Nanobody replacements against a bacterial MPN domain-containing protein

A phenylalanine stands out from one helix of the target, a bacterial MPN domain-containing protein, with a tyrosine-bearing loop nearby. The binder facing this site is a nanobody. Every structure and outcome here is a computed prediction, untested by experiment.

Target sequence: MLVINRTVLEAVIAQAREELPYEACGYLAEKNGLVEAAISLTNIDKAADHFSLDPAEQFAAIKAMRGQGQHLRAVYHSHPETPARPSLEDIRLAYDPEISYVIISLADPERFEVKSFRISQGQVSSEEIQLVDEPSLG

Starting nanobody: QVQLVETGGGLVQAGGSLRLSCATSGFDFSLYAMGWYRQAPGKERELVASISRRGRTNYADSVKGRFTISRDNAKNTISLEMNSLKPDDTAVYYCNIEFPGGDDGPNWGQGTQVTVSS

Predicted complex (target, then binder):
């Protein structure tokens, strides 16, 4: 189960919209069992159907998480024109079984689809997403 | 500067064993997954084994049960113990960072040649 703050997921979706027609990408940071931050990364391919990341940004993101007492929980990317399912290439490139792979589909402009997956040795399983709201305190 | 230095290759008869080592520097090693890759002449580089930040391992089907990847965060090294070697294992072996999302690290070392004679 991926437990994520609602405002973090909303920020990821906003990023995905802003970066159209290209795939957006980034990391989700977890602390104490809750994804509390997203770190947007630059898709250096500038493409709608694939992405590559800048290694310097990847190093900086991971170091920033450690400095905040967080750890990497997921990588995310968007599908501007296809469903929220990992492609064959996504599966082939998913070598870390300890993280989740989150896909945001913008293929339906009326209904965005967000899915989380666990991928191990080419086997994909769906992972439930649980949204958490901040408590409302008066 | 990220640096990766592979050692331990050589010529070995089929059925033999080798242990490869990868010395790393220029980054905080304990924060990253690492992989061993190989490239035979005329073929694309392929991932052979990977090890997560917390030590969980994955292997290509062709090497499962024969190869063991391990890491030493105190020494900033990874190792590949290769047993029951076959001529098809002949390749140059490389180590690299595995970033989340499947990207390799920015630099490749020179690699270490493993040659398995029949």
């Amino acid at each position: 189960m991926l437990v994520i703050n609602r405002t973090v997921l909303e920020a990821v979706i906003a990023q995905a919209r802003e970066e159209l027609p290209y795939e957006a990408c980034g990391y989700l940071a977890e602390k104490n069992g809750l994804v509390e931050a997203a770190i947007s990364l630059t898709n250096i391919d500038k493409a709608a159907d694939h992405f590559s990341l800048d290694p310097a940004e990847q190093f900086a993101a991971i170091k920033a998480m450690r400095g905040q007492g967080q750890h990497l929980r997921a990588v995310y990317h968007s599908h501007p024109e296809t469903p929220a399912r990992p492609s064959l290439e996504d599966i082939r490139l998913a070598y870390d079984p300890e993280i989740s792979y989150v896909i945001i589909s913008l293929a339906d402009p009326e209904r965005f689809e967000v899915k989380s997956f666990r991928i191990s040795q080419g086997q994909v399983s769906s992972e439930e997403i649980q949204l958490v709201d901040e408590p409302s305190l008066g | 500067q990220v640096q990766l230095v592979e050692t331990g290759g050589g010529l070995v008869q089929a059925g033999g064993s080798l242990r490869l080592s990868c010395a790393t520097s220029g980054f905080d090693f304990s924060l990253y997954a690492m992989g061993w890759y190989r490239q035979a002449p005329g073929k694309e580089r392929e991932l052979v084994a990977s090890i997560s930040r917390r030590g969980r391992t994955n292997y290509a089907d062709s090497v499962k049960g024969r190869f063991t990847i391990s890491r030493d965060n105190a020494k900033n090294t990874i190792s590949l113990e290769m047993n029951s070697l076959k001529p098809d294992d002949t390749a140059v072996y490389y180590c690299n960072i595995e970033f989340p999302g499947g990207d390799d690290g920015p630099n490749w070392g020179q690699g270490t040649q493993v040659t398995v004679s029949s």

Numbering is sequential along each chain, not by an antibody scheme. All replacements are in the binder, and each round is compared with the current lead, initially the starting nanobody.

Round 1. Binder Tyr32 in CDR1 rests on target Phe59 and Ile62, while Gly102 in CDR3 makes a backbone hydrogen bond with target Leu93. Do p.Tyr32Phe and p.Gly102Leu disrupt association?

Prediction: Yes, severely, and no reliable pose emerges. The missing hydroxyl or the added bulk could be responsible.

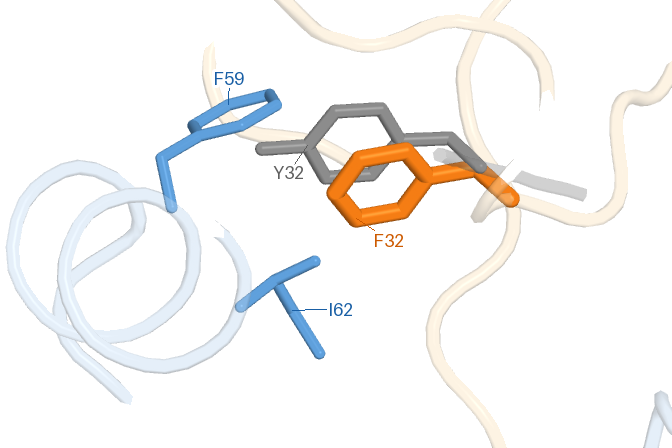
The p.Tyr32Phe site with target Phe59 and Ile62; in close-ups, old side chains are gray, new ones orange and target residues blue. In every panel, a dashed line is a polar contact in that particular model; some don't hold up in repeat predictions, and the text doesn't count them.

Round 2. Binder Leu31 in CDR1 touches target Ile62 and Arg66, and Phe99 in CDR3 lies against target Pro55, Gln58 and Phe59. Do p.Leu31Pro and p.Phe99Ile help or hurt?

Prediction: They hurt badly, leaving the pose uncertain. Proline may distort CDR1, or isoleucine may poorly replace a flat ring.

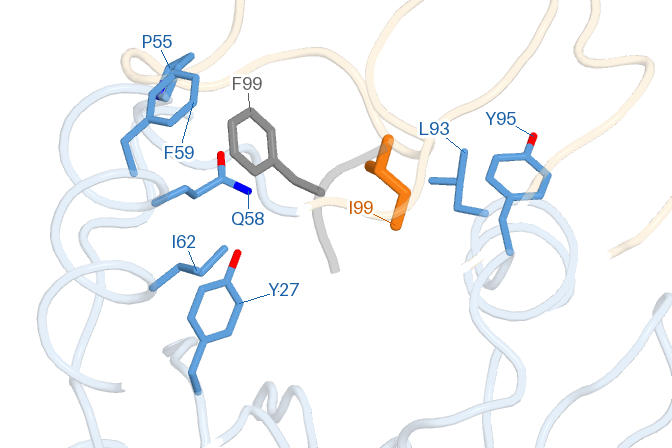
p.Phe99Ile, laid onto the earlier pose, with target Pro55, Gln58 and Phe59.

Round 3. In CDR3, binder Glu98 contacts target Tyr95, and Asp103 hydrogen-bonds to the backbone of target Leu53. What's the verdict on p.Glu98Phe with p.Asp103Leu?

Prediction: Unfavourable, with weaker binding and no dependable pose. Leucine cannot make aspartate's side-chain hydrogen bond, though the phenylalanine might also fit poorly.

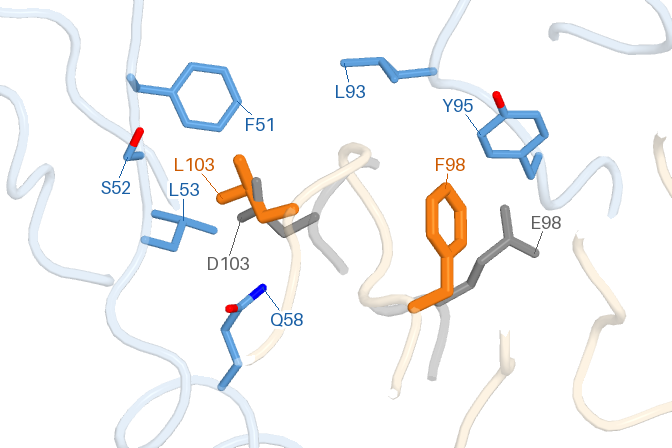
p.Asp103Leu and p.Glu98Phe with target Leu53, Gln58 and Tyr95.

Round 4. Binder Leu31 sits against target Ile62 and Arg66, whereas Asp104 in CDR3 has no lasting target contact. With p.Leu31Trp and p.Asp104Thr, would the binder hold on more firmly?

Prediction: Yes, much more firmly, and this becomes the current lead. Trp31 keeps both partners, Thr104 makes no steady contact, and binder Asp28 gains a salt bridge to target Arg66. The broad indole plausibly covers the helix better, although the replacements are not tested separately.

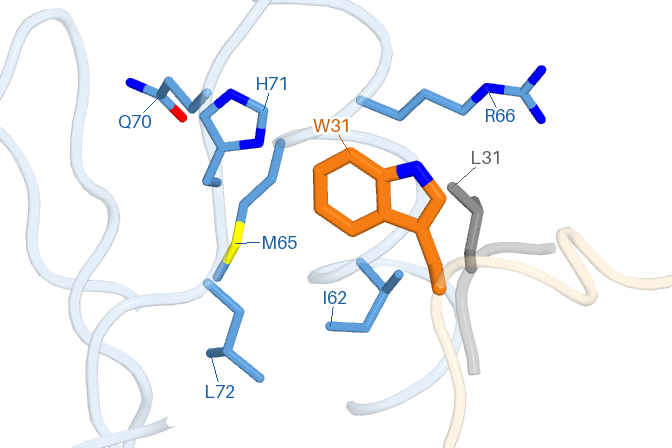
p.Leu31Trp with target Ile62, Met65 and Arg66.

Round 5. Binder Gly101 in CDR3 only grazes target Phe51, Val75 and Leu93. Does p.Gly101Ile disrupt association?

Prediction: Yes, association is weakened. Yet Ile101 reaches target Cys25, Gly26, Tyr27, Phe51, Leu53 and Val75. These added contacts do not explain the loss; perhaps the loop needs glycine's backbone freedom.

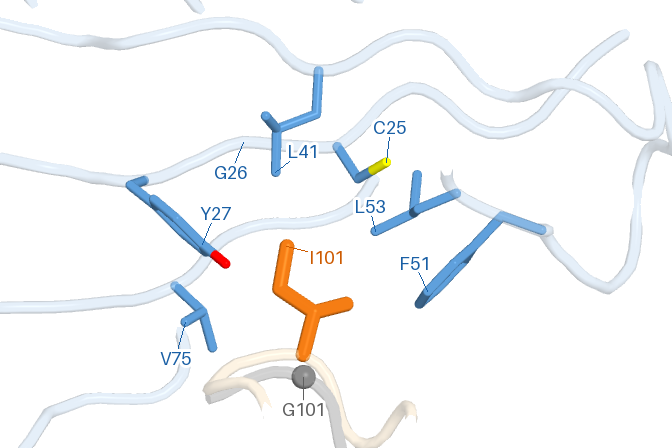
p.Gly101Ile with target Tyr27, Phe51, Leu53 and Val75.

Round 6. Binder Asp28 in CDR1 forms a salt bridge with target Arg66, and Arg53 in CDR2 brushes target Leu72. Do p.Asp28Leu and p.Arg53Glu help or hurt?

Prediction: They hurt greatly, and the pose is unresolved. Leucine cannot form the bridge, and the new glutamate may be repelled by target Asp96 and Glu98.

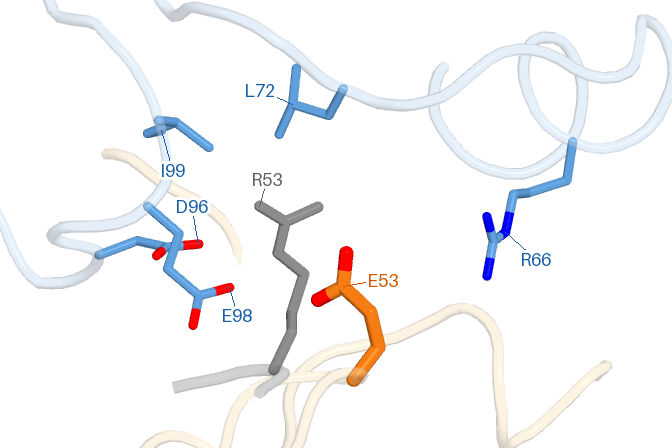
p.Arg53Glu with target Leu72, Asp96 and Glu98.

Round 7. Binder Arg53 still skims target Leu72, and Ile97 in CDR3 leans on target Phe59. What's the verdict on p.Arg53His with p.Ile97Leu?

Prediction: Favourable. Binding improves, and both replacements join the current lead. His53 has no steady partner, Leu97 stays on target Phe59, and binder Pro100 gains target Ile62. CDR3 may settle better against the helix, though neither replacement is isolated. The binder's Asp28 salt bridge disappears, so it seems dispensable.

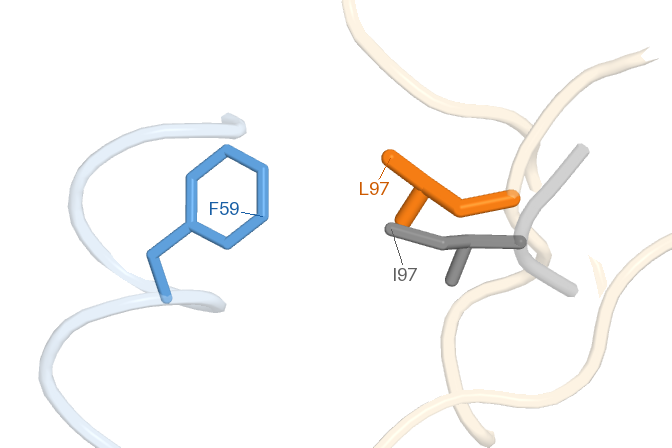
p.Ile97Leu with target Phe59.

Round 8. Binder Phe27 in CDR1 touches target Phe59, and Phe99 covers target Pro55, Gln58 and Phe59. Would p.Phe27Tyr and p.Phe99Leu give a firmer hold?

Prediction: No, a far looser one, without a credible pose. Position 99 may need its ring, or the added hydroxyl at 27 may be hard to accommodate.

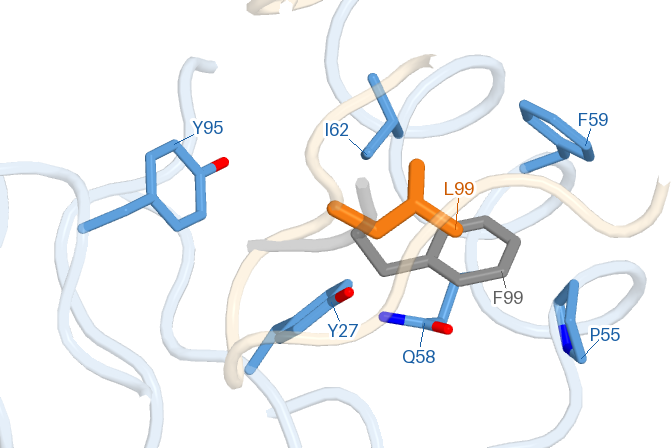
p.Phe99Leu with target Pro55, Gln58, Phe59 and Ile62.

Round 9. Binder Tyr32 lies on target Phe59 and Ile62. Does p.Tyr32Lys disrupt association?

Prediction: Yes, severely, and the binder cannot be placed with confidence. This lone replacement suggests that a flexible, charged chain is a poor substitute for tyrosine on that hydrophobic patch.

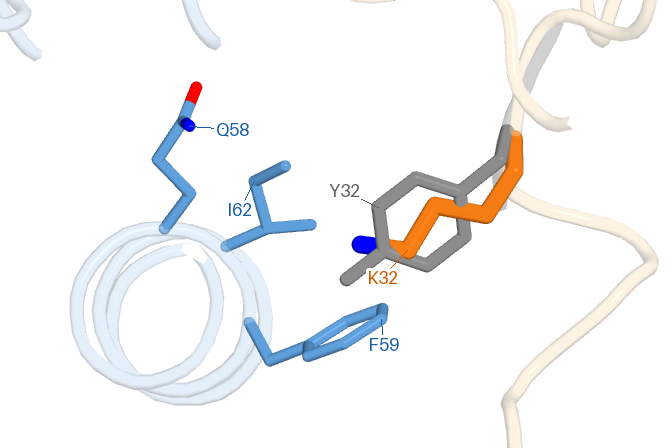
p.Tyr32Lys, laid onto the earlier pose, with target Gln58, Phe59 and Ile62.

Round 10. Binder Gly102 lightly touches target Leu93 and Tyr95, and Asp103 now hydrogen-bonds to target Gln58. Do p.Gly102Ala and p.Asp103His help or hurt?

Prediction: They hurt considerably. Ala102 presses on target Leu93 and Tyr95, His103 meets target Leu53 without the Gln58 bond, and binder Arg54 loses its salt bridge to target Glu98. The new packing apparently cannot repay the lost polar contacts.

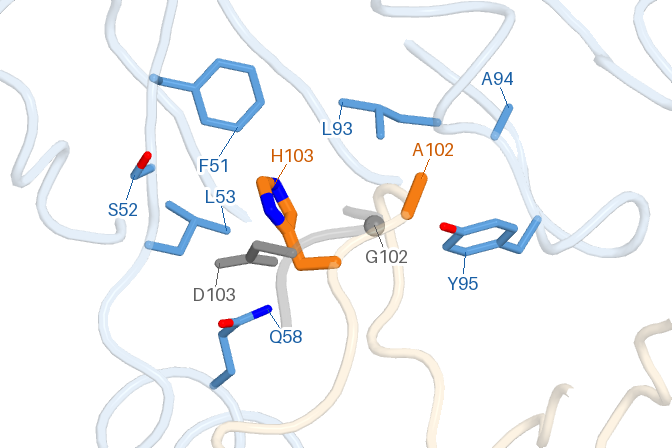
p.Asp103His and p.Gly102Ala with target Leu53, Gln58, Leu93 and Tyr95.

Round 11. Binder Arg54 in CDR2 pairs with target Glu98, and Phe99 rests on target Pro55, Gln58 and Phe59. What's the verdict on p.Arg54Met with p.Phe99Ile?

Prediction: Unfavourable, with much weaker binding. Both new residues keep their neighbours, but methionine forms no salt bridge. Binder Ala33 loses target Tyr95 and Asp103 loses target Gln58, while Leu47 gains target Tyr95 and Pro100 bonds through its backbone to target Tyr27. Either lost charge or a lost ring could be the cause.

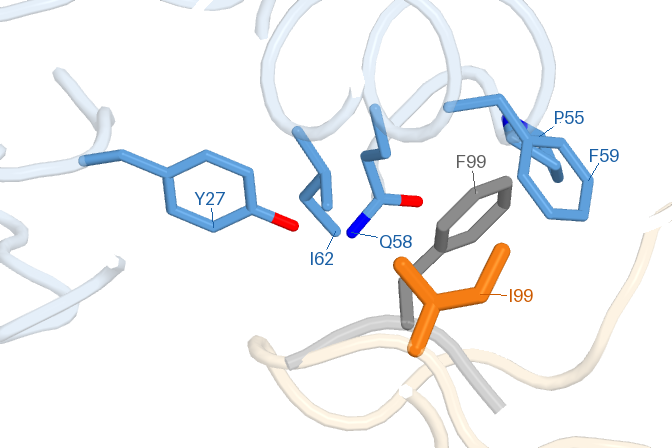
p.Phe99Ile with target Tyr27, Pro55, Gln58 and Phe59.

Round 12. Binder Tyr32 contacts target Phe59 and Ile62, and Arg54 bridges to target Glu98. With p.Tyr32Arg and p.Arg54Tyr, would the hold be firmer?

Prediction: No, far weaker, with no trustworthy pose. Charge at 32 probably clashes with the hydrophobic patch, as in round 9, though removing the bridging arginine may contribute.

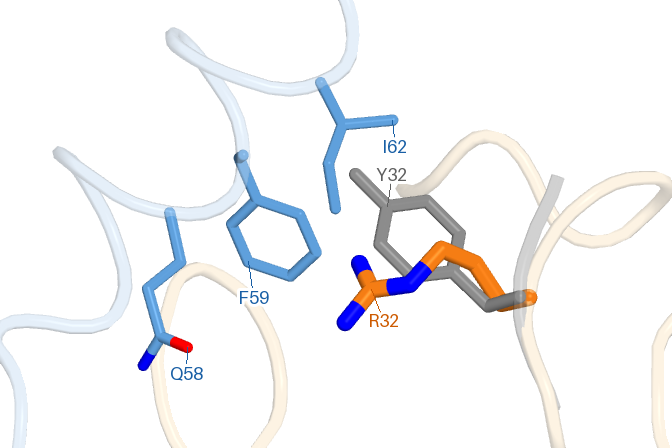
p.Tyr32Arg, laid onto the earlier pose, with target Gln58, Phe59 and Ile62.

Round 13. Binder Glu98 lies against target Tyr95. Does p.Glu98Leu disrupt association?

Prediction: No, association is promoted, and this becomes the current lead. Leu98 keeps the same partner, and a nonpolar chain probably suits the ring better than a carboxylate. Round 3's phenylalanine may have been too bulky, or undermined by its companion replacement.

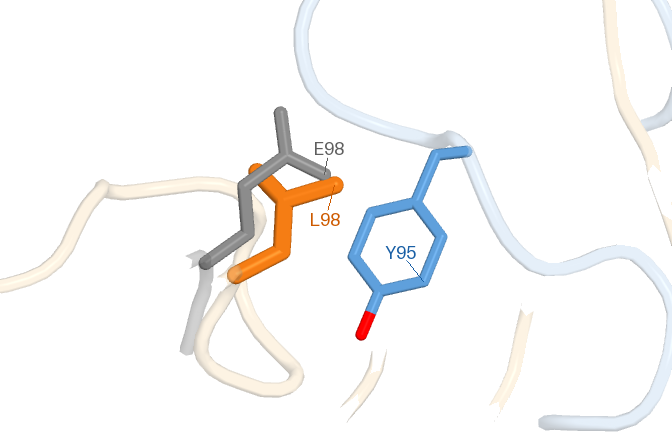
p.Glu98Leu with target Tyr95.

Round 14. Binder Pro100 in CDR3 nestles against target Tyr27, Ile62 and Leu72, while Gly101 grazes target Val75 and Leu93. Do p.Pro100Tyr and p.Gly101Ser help or hurt?

Prediction: They hurt badly. Tyr100 keeps proline's partners and adds target Asp96 and Ile99; Ser101 touches target Leu53 and hydrogen-bonds to target Gln58. The contacts offer no explanation, but the proline–glycine pair may set the loop's shape.

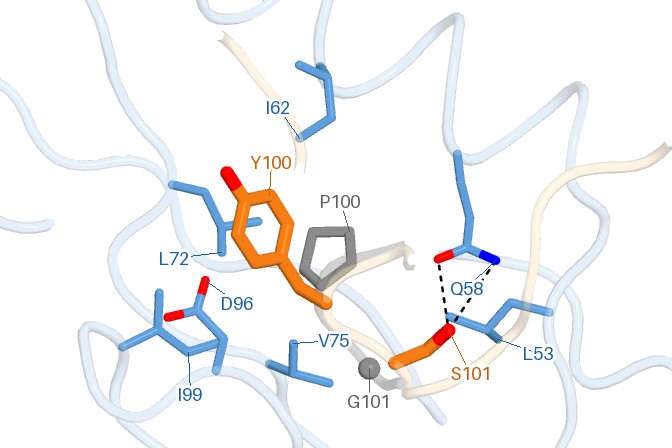
p.Pro100Tyr and p.Gly101Ser with target Leu53, Gln58, Ile62 and Leu72.

Round 15. Binder Trp31 spans target Ile62, Lys63 and Arg66, and Gly102 brushes target Leu93 and Tyr95. What's the verdict on p.Trp31Leu with p.Gly102Arg?

Prediction: Unfavourable, with much weaker binding. Leu31 retains only target Arg66. Arg102 reaches target Phe51 and Leu93 and forms a salt bridge with target Asp90, but binder Pro100 loses target Ile62, and Asp103 trades target Gln58 for Leu53. Reduced helix coverage or a displaced CDR3 may outweigh the new bridge.

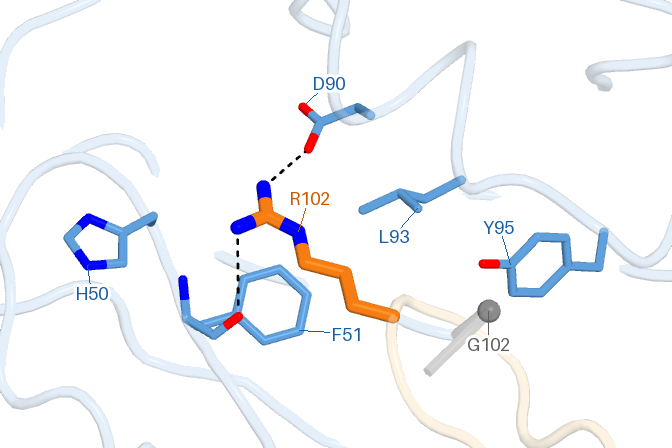
p.Gly102Arg with target Phe51, Asp90 and Leu93.

Round 16. Binder Trp31 covers target Ile62, Lys63 and Arg66, and Gly101 skims target Val75 and Leu93. Would p.Trp31Phe and p.Gly101Lys give a firmer hold?

Prediction: No, a much weaker one. Phe31 keeps only target Arg66, while Lys101 contacts target Phe51, Val75 and Tyr101 and bridges to target Asp90. Binder Asp28 regains its bridge, but Ala33 and Phe99 lose target Tyr95, and Pro100 loses target Ile62. Again, a smaller residue at 31 or a disturbed loop could be responsible.

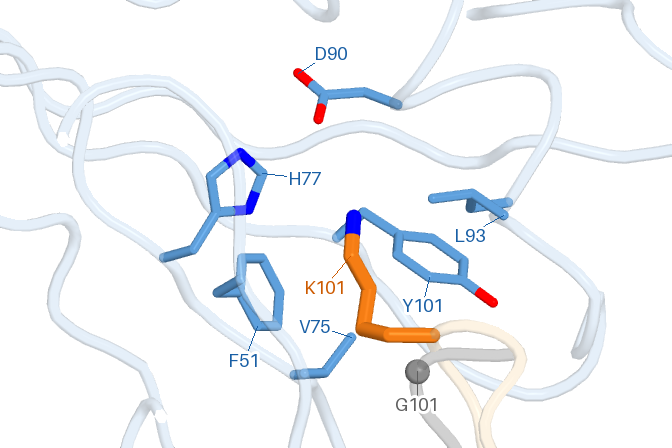
p.Gly101Lys with target Phe51, Val75, Asp90 and Tyr101.

The best design carries p.Leu31Trp, p.Arg53His, p.Ile97Leu, p.Glu98Leu and p.Asp104Thr. Its modelled interface is confident, and it is predicted to bind far better than the starting nanobody.

Final sequence: QVQLVETGGGLVQAGGSLRLSCATSGFDFSWYAMGWYRQAPGKERELVASISHRGRTNYADSVKGRFTISRDNAKNTISLEMNSLKPDDTAVYYCNLLFPGGDTGPNWGQGTQVTVSS

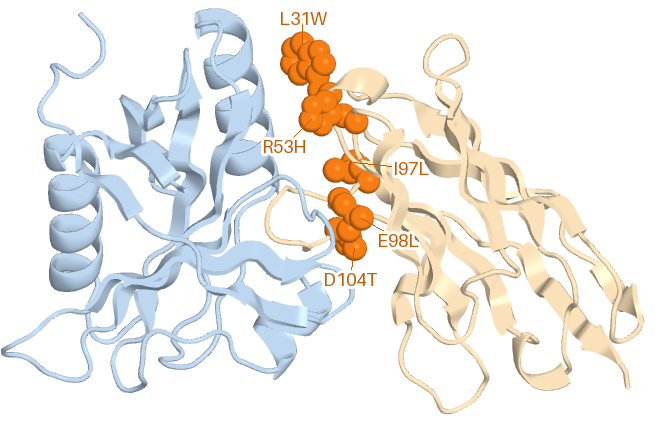
The final complex, with the target pale blue, the binder pale orange and side chains that differ from the start as orange spheres.

The predictions favour nonpolar cover on the target's helix. Binder Val2, Tyr32, Leu97, Phe99 and Pro106 surround target Phe59, while Trp31, Tyr32 and Pro100 cover target Ile62. The preferred residues are tryptophan at 31, tyrosine at 32 and phenylalanine at 99, although the evidence at 31 and 99 comes from paired replacements. Target Tyr95 favours leucine over glutamate at binder position 98. Polar contacts complete the interface: binder Arg56 with target Glu98, Asn58 with the target Tyr95 backbone, Asp103 with target Gln58, and Lys64 with target Gln121.

The predictions argue against positive charge at binder position 32, aliphatic residues at 99, and giving up Asp103. They also favour leaving the binder's Pro100–Gly101–Gly102 stretch intact, since every variant altering it fares worse, even when it gains contacts.